# Side chains at the interface of a minibinder and a helix-turn-helix protein

The surface covered by the binder is a long helical strip on a helix-turn-helix domain-containing protein from Lachnospiraceae. Leucines, cysteines and a methionine form its nonpolar middle, charged residues line its edge, and one end holds tyrosines and a short polar loop. The 72-residue minibinder lies along it as two helices joined by a loop.

Target sequence: MYVYNHINEFHNTEELCQWLKDLCHLLCRKLDSSMNDYHQKLCELVISYINEHYTDNTLCLNDIAASTNVSPAYLSALFKKNQGISLSDFITSQRISAAARYLTTTTMSLKEISLKCGYANQYYFSTSFKKKMGITPSAYREQHT

Starting binder: SLKAKIEAFMKGLREVVSIIDDILAKVEPYKKEPEAESGSKLARAALKEVEEIENILVTLRSILIKVLKALG

Predicted starting complex, target first:
Amino acid sequence: MYVYNHINEFHNTEELCQWLKDLCHLLCRKLDSSMNDYHQKLCELVISYINEHYTDNTLCLNDIAASTNVSPAYLSALFKKNQGISLSDFITSQRISAAARYLTTTTMSLKEISLKCGYANQYYFSTSFKKKMGITPSAYREQHT
Amino acid sequence: SLKAKIEAFMKGLREVVSIIDDILAKVEPYKKEPEAESGSKLARAALKEVEEIENILVTLRSILIKVLKALG
Repeated sequence: MYVYNHINEFHNTEELCQWLKDLCHLLCRKLDSSMNDYHQKLCELVISYINEHYTDNTLCLNDIAASTNVSPAYLSALFKKNQGISLSDFITSQRISAAARYLTTTTMSLKEISLKCGYANQYYFSTSFKKKMGITPSAYREQHT
Repeated sequence: SLKAKIEAFMKGLREVVSIIDDILAKVEPYKKEPEAESGSKLARAALKEVEEIENILVTLRSILIKVLKALG
């Protein structure tokens, strides 16, 4: 045991007390690290699930929470705190990022892109794209081709 | 003086106990979070790690309290 190996090195009680304080601070850092690792790993599972399923227009918080075996309320709060944006905003970000790639690398119609990116219809897709990117999907394609 | 050295040592030990108590105050909120999500393997693993650290701190605290009583 690390403690046993150091006992014979203590020349006075002040050194022992300092070593004990250092041990406590080490344990405190390990405690914080364990919780931070848990939060990070859980958010990584959520991100992985969203990246696999964002093309499904019925994707909802309940599906994501079920996939990670945590409650929806807990997951929503943790994700926003850990990642800095809401789950909803993250899903939108992934859909729009994929749409931007389709607009510049394919000749797919706006209707095809909207469905492939998880939007129920082209109107909602175009509205969301403009809100996120500042210009319409058609304008974006024109600027980048 | 021996008495002064014993008193300084007791003061140092009380400071360690105070630090342990501050850390243990964090433990209960940390445990409640993964306990509420006990269906998750990640939550159960985190809880186990937190409990191991808690057990070390509680044991150390108990030892230090006994030493303080013996010195005082």

All structures and binding outcomes here are model predictions, not experimental measurements. Each design mutates the binder and is compared with the parent, the best design up to that point.

## The binder loop and the helical faces

Val27→Ala/Glu37→Asn leaves predicted affinity about the same. Ala27, in helix 1, still meets target Leu31. In the loop, Glu37 lies against target Val70 and Tyr74 and hydrogen-bonds to the backbone and side chain of Ser71, whereas the shorter Asn only grazes target Asn69. The contacts do not explain why this loss is tolerated.

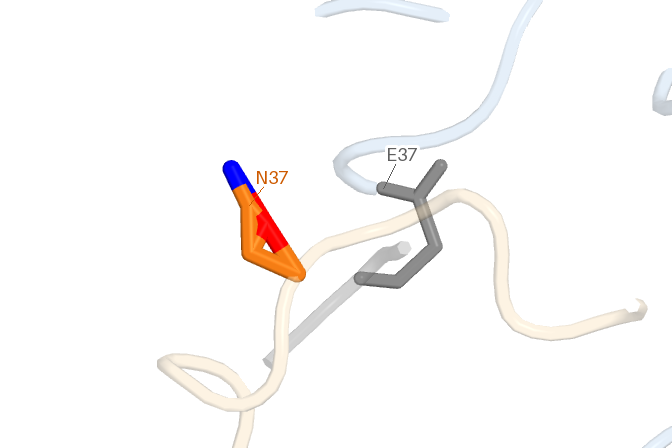
Glu37→Asn, with the old binder overlaid on the new pose; close-ups show old side chains in gray, new ones in orange and target residues in blue, though none is near enough here. Only one of the repeated predictions is pictured each time, with dashes for its possible hydrogen bonds; a bond that most other predictions lack is treated as absent in the text.

Leu13→Ser/Ile56→Met also ranks level with the parent. Ser13 gives up most of the leucine's contact with target Cys17, while Met56 in helix 2 settles against target Leu27. The changes may offset each other, or both may matter little.

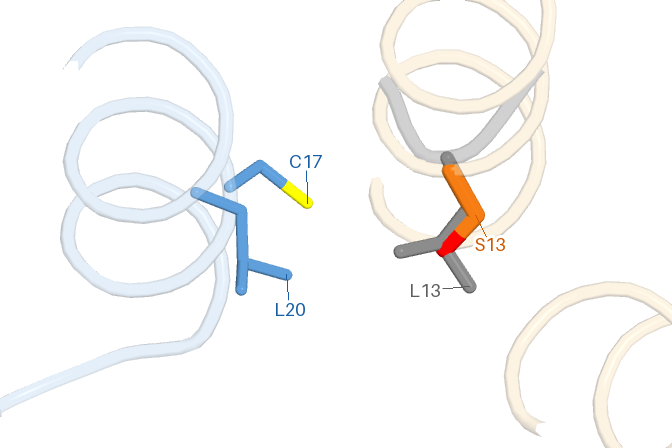
Leu13→Ser beside target Cys17 and Leu20.

With Glu7→Arg/Glu37→Gln, no change in affinity is expected. Position 7 has no lasting target contact with either charge. Gln37 loses the hydrogen bond to the side chain of target Ser71 but keeps the one to its backbone, and still reaches Val70 and Tyr74.

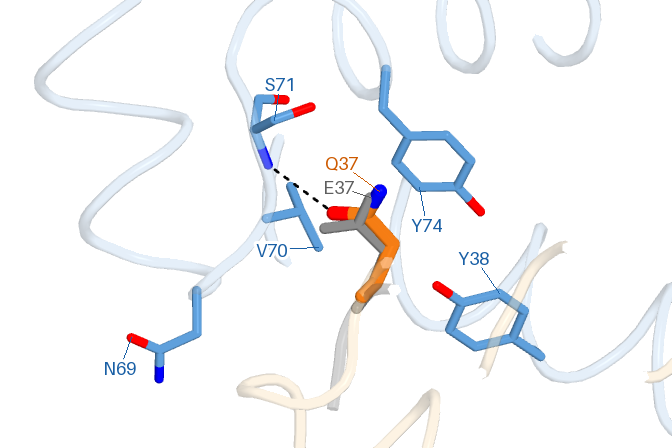
Glu37→Gln among target Tyr38, Asn69, Val70, Ser71 and Tyr74.

Lys5→Ala/Glu37→Gln is expected to be a stronger binder and becomes the parent. Gln37 behaves as before. Ala5 brushes target Phe10, with which the lysine has no steady contact, and binder Ile56 now rests on target Leu27. A small, helix-favoring residue may let helix 1 sit closer, but neither mutation is tested alone.

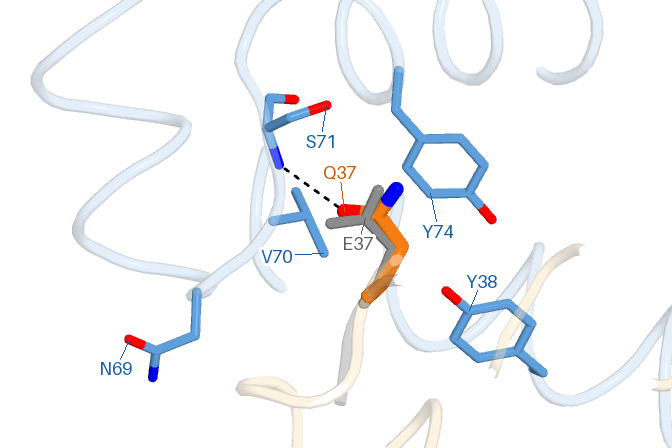
Glu37→Gln in the Ala5 design, with target Tyr38, Asn69, Val70, Ser71 and Tyr74.

Glu49→Ser/Leu71→Ala makes no appreciable difference to predicted affinity. Ser49 in helix 2 keeps the hydrogen bond to target Ser34, although it is too short to lie against that residue. Binder position 71 stays out of the interface.

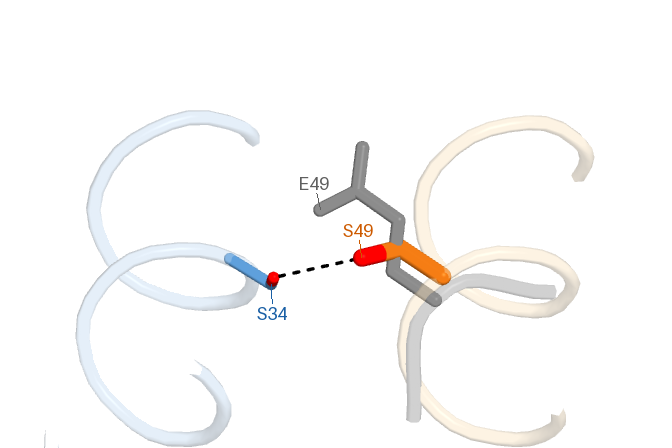
Glu49→Ser next to target Ser34.

Leu2→Ala/Leu13→Lys ranks alongside the parent. Position 2 has no steady partner before or after. Lys13 only skims target Cys17, and binder Phe9 loses contact with target Leu16 and Cys17, suggesting that close packing here is dispensable.

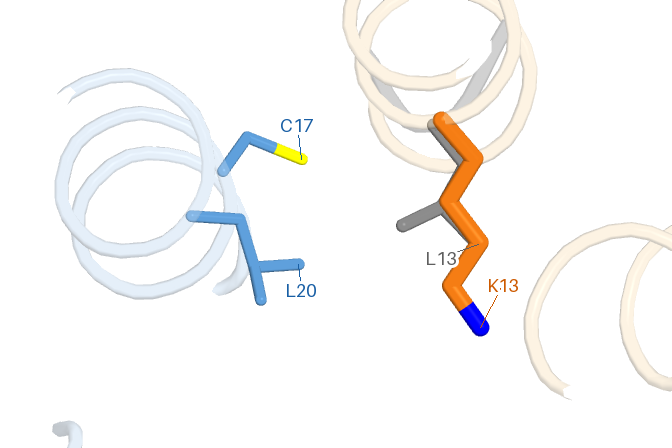
Leu13→Lys beside target Cys17 and Leu20.

## The junction of helix 1 and the loop

Predicted affinity is lower for Leu2→Thr/Glu33→Ile. Position 2 again makes no steady contact. Glu33 lies against target Met35, His39 and Tyr74 and hydrogen-bonds to the latter two, while Ile keeps only a nonpolar contact with Tyr74. The lost hydrogen bonds are the likelier cause, though the mutations are not separated.

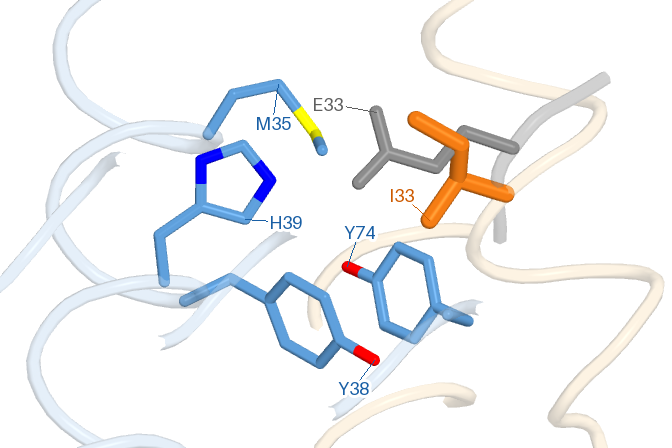
Glu33→Ile with target Met35, Tyr38, His39 and Tyr74.

Pro34→Leu is expected to enhance affinity and is carried forward. Proline, near the end of helix 1, hardly reaches target Met35, whereas leucine lies against both Met35 and Tyr38. Covering this nonpolar patch plausibly explains the gain. Elsewhere, binder Ala8 gains contact with target Phe10, while binder Glu33 loses some packing but keeps its hydrogen bonds.

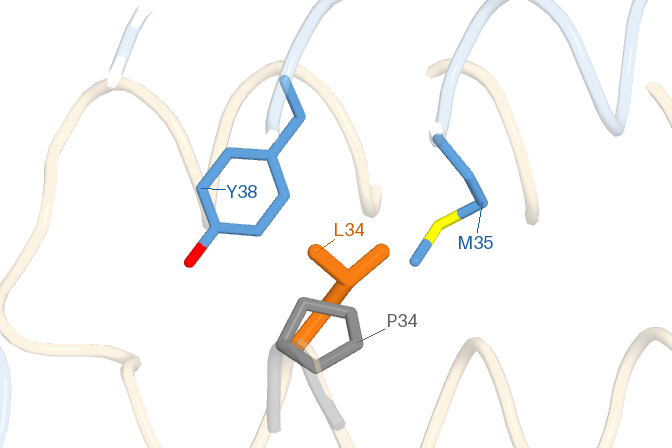
Pro34→Leu against target Met35 and Tyr38.

Gln37→Leu ranks worse than this new parent. Leucine contacts target Tyr38 as well as Val70 and Tyr74, but cannot hydrogen-bond to the Ser71 backbone. The backbone hydrogen bond between binder Ser40 and target Asn69 also disappears. Since the earlier Asn37 design loses the Ser71 bonds without penalty, the problem may be holding a nonpolar group beside the target's polar loop.

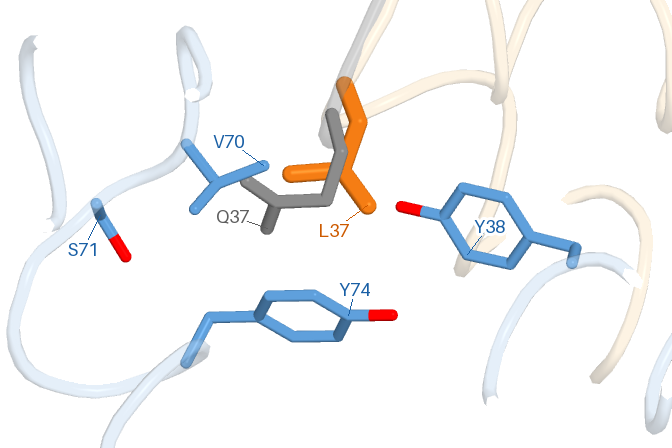
Gln37→Leu with target Tyr38, Val70, Ser71 and Tyr74.

## Along helix 1, from the N terminus to the loop

Lys3→Glu has essentially no effect on predicted affinity. Neither side chain engages the target, which fits the tolerance of a charge reversal. Binder Ala8 slips off target Phe10 at no evident cost.

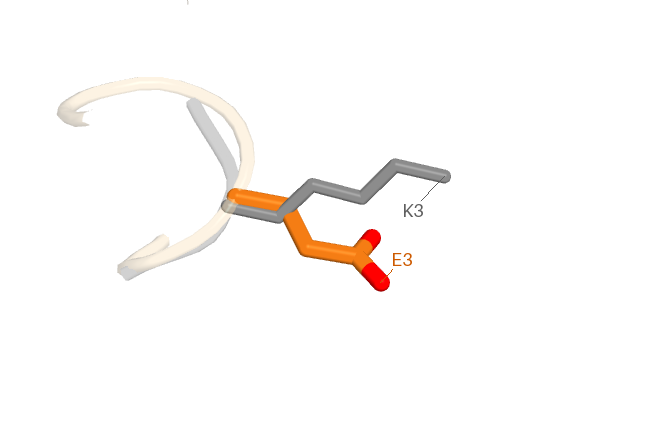
Lys3→Glu, with no target residue near enough to draw.

Ile23→Arg/Tyr30→Gly is expected to be a weaker binder. Ile23 covers target Cys24 and Cys28, but Arg reaches only Cys28. Gly30 removes both the ring lying on target Leu31 and Met35 and the hydrogen bond to Asp32, and binder Lys26 loses its salt bridge with Asp32. Either mutation could be responsible, and glycine may also loosen the helix.

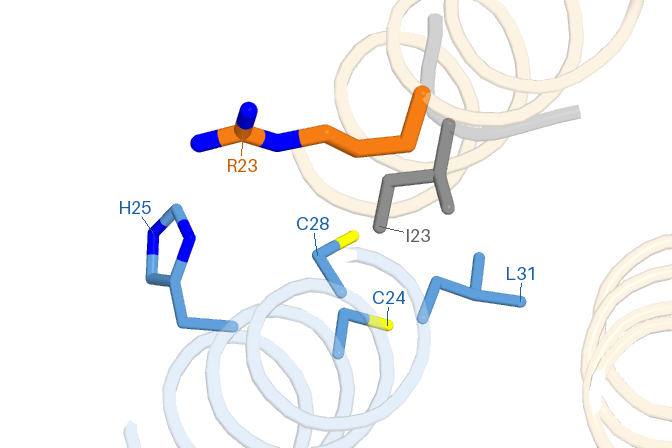
Ile23→Arg with target Cys24, His25, Cys28 and Leu31.

For Gln37→Glu/Ser38→Pro, predicted affinity holds steady. Glu37 restores the hydrogen bond to the side chain of target Ser71, and binder position 38 has no lasting target contact as either residue. Glutamate and glutamine thus appear to serve similarly at 37.

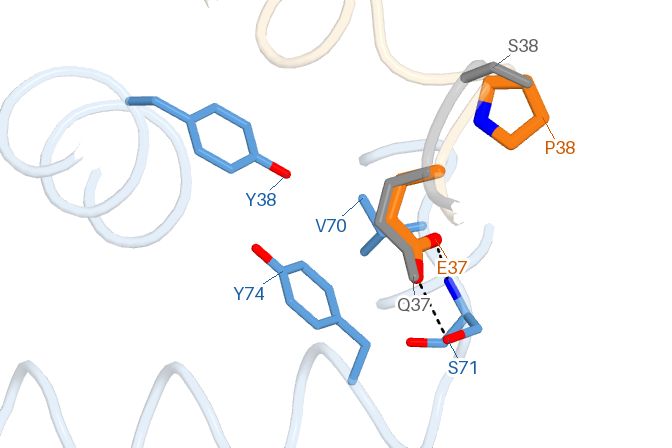
Gln37→Glu/Ser38→Pro near target Tyr38, Val70, Ser71 and Tyr74.

Ala5→Gly ranks no better or worse. Both residues make only glancing contact with target Phe10, so the alanine's methyl group seems to add little.

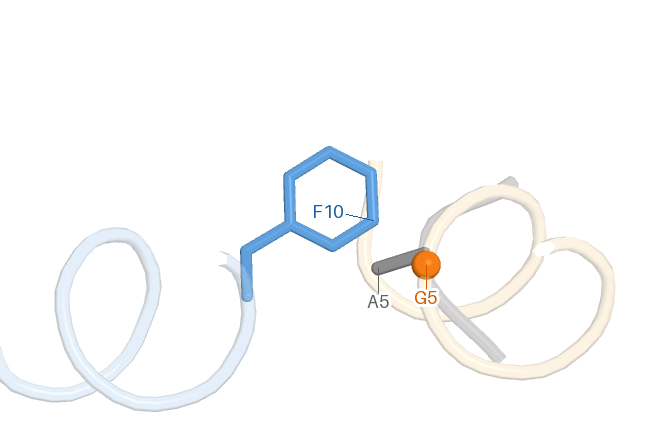
Ala5→Gly beside target Phe10.

Ala8→Glu/Phe9→Thr is expected to bind about as well as the parent. Glu8 loses the alanine's contact with target Phe10. Phe9 spans target Thr13, Leu16 and Cys17, while Thr reaches only Thr13. Again, the first turns of helix 1 appear forgiving.

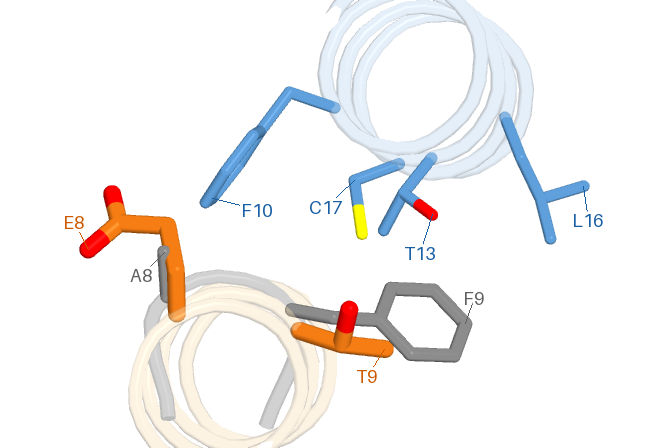
Ala8→Glu/Phe9→Thr with target Phe10, Thr13, Leu16 and Cys17.

## The surface around target Met35 and Tyr38

Tyr30→Lys/Ser40→Met is expected to reduce affinity. Lys30 still lies along target Leu31 and Met35 but makes no hydrogen bond to Asp32, despite its complementary charge. Met40 reaches target Leu42, and the backbone bond to target Asn69 shifts from binder position 40 to Gly39. Binder Gln37 also loses its bond to target Ser71, so the cost could arise in the helix or the loop.

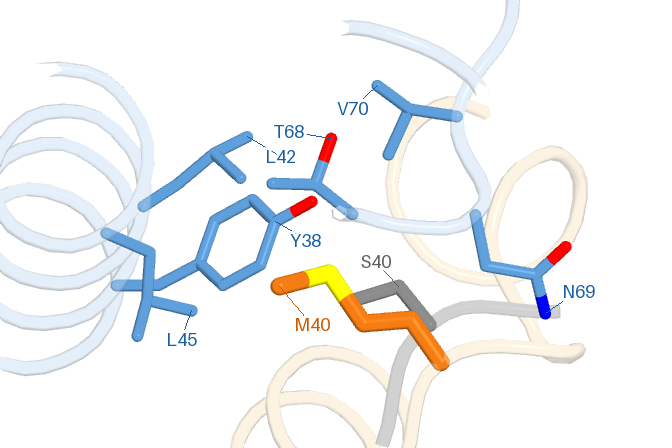
Ser40→Met with target Tyr38, Leu42, Leu45, Thr68, Asn69 and Val70.

Tyr30→Val/Glu33→Phe ranks far worse. Val30 retains only target Met35, losing Leu31 and the bond to Asp32. Phe33 contacts target Met35, Tyr38 and Tyr74 but cannot replace the glutamate's hydrogen bonds, and binder Gln37 loses its hold on target Ser71 and Tyr74. The added nonpolar contact apparently cannot compensate for this disrupted polar network.

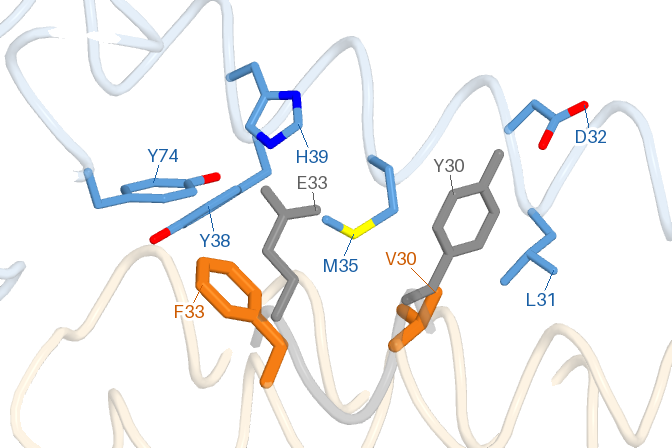
Tyr30→Val/Glu33→Phe with target Leu31, Asp32, Met35, Tyr38, His39 and Tyr74.

## Helix 2 and the chain ends

Glu49→Arg/Leu57→Glu leaves the ranking largely unchanged. Arg49 loses the hydrogen bond to target Ser34 and only brushes it. Glu57 still rests on target Leu27, perhaps through its methylene groups, with the charge left in solvent.

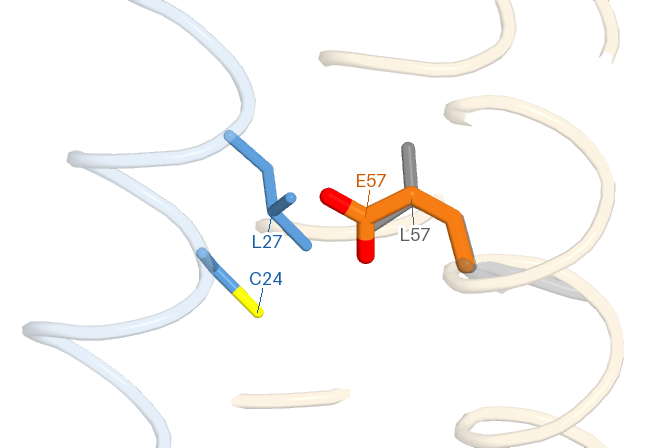
Leu57→Glu beside target Cys24 and Leu27.

Predicted affinity is similarly unmoved by Ser1→Leu/Leu57→Met. Leu1 loses the serine's faint contact with target His6. Met57 reaches target Cys24 as well as Leu27, but binder Ile56 loses Leu27, so the packing may simply be redistributed.

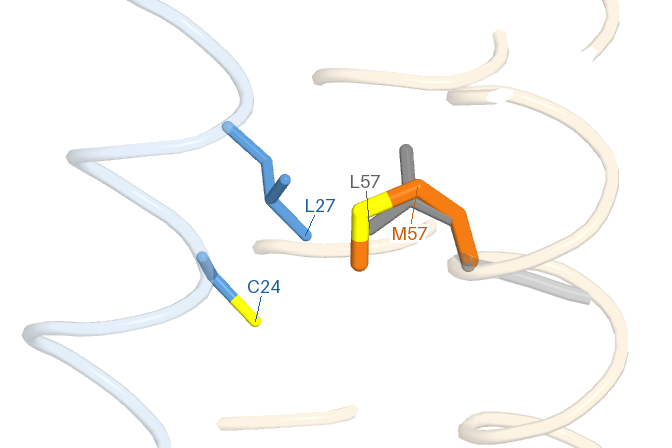
Leu57→Met beside target Cys24 and Leu27.

## The interface as a whole

The best design carries Lys5→Ala/Pro34→Leu/Glu37→Gln. It ranks far better than the starting binder, and its interface is predicted with confidence.

Final binder: SLKAAIEAFMKGLREVVSIIDDILAKVEPYKKELEAQSGSKLARAALKEVEEIENILVTLRSILIKVLKALG

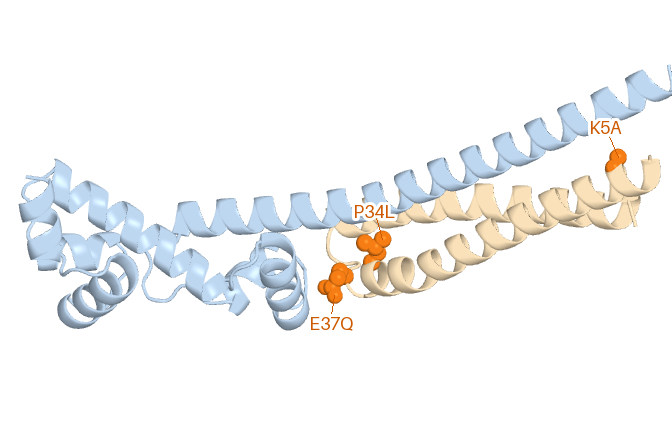
The final complex, with the target in pale blue, the binder in pale orange and side chains that differ from the start as orange spheres.

The predictions favor a binder that combines nonpolar cover with specific hydrogen bonds where helix 1 meets the loop. The clearest gain comes from leucine at binder position 34, over target Met35 and Tyr38. Position 37 suits Gln or Glu, which can reach the target Ser71 backbone. Tyr30, bonded to target Asp32, and Glu33, bonded to target His39 and Tyr74, are worth keeping: every design replacing either ranks worse, although always with a second mutation.

In the model, binder Val16, Ile19, Ile20 and Ile23 cover the strip from target Leu20 to Cys28, flanked by salt bridges from binder Glu15 to target Lys21 and binder Lys26 to target Asp32. Binder Leu42, Ala43 and Ala46 surround target Tyr38, and binder Val50 and Ile53 meet target Leu31. None of these is tested by a mutation on its own. A small residue at binder position 5 may help, while positions 8, 9, 13, 49 and 57 tolerate varied chemistry.

The predictions argue against trading hydrogen-bonding side chains at binder positions 30, 33 and 37 for nonpolar ones, even where the replacement touches more of the target.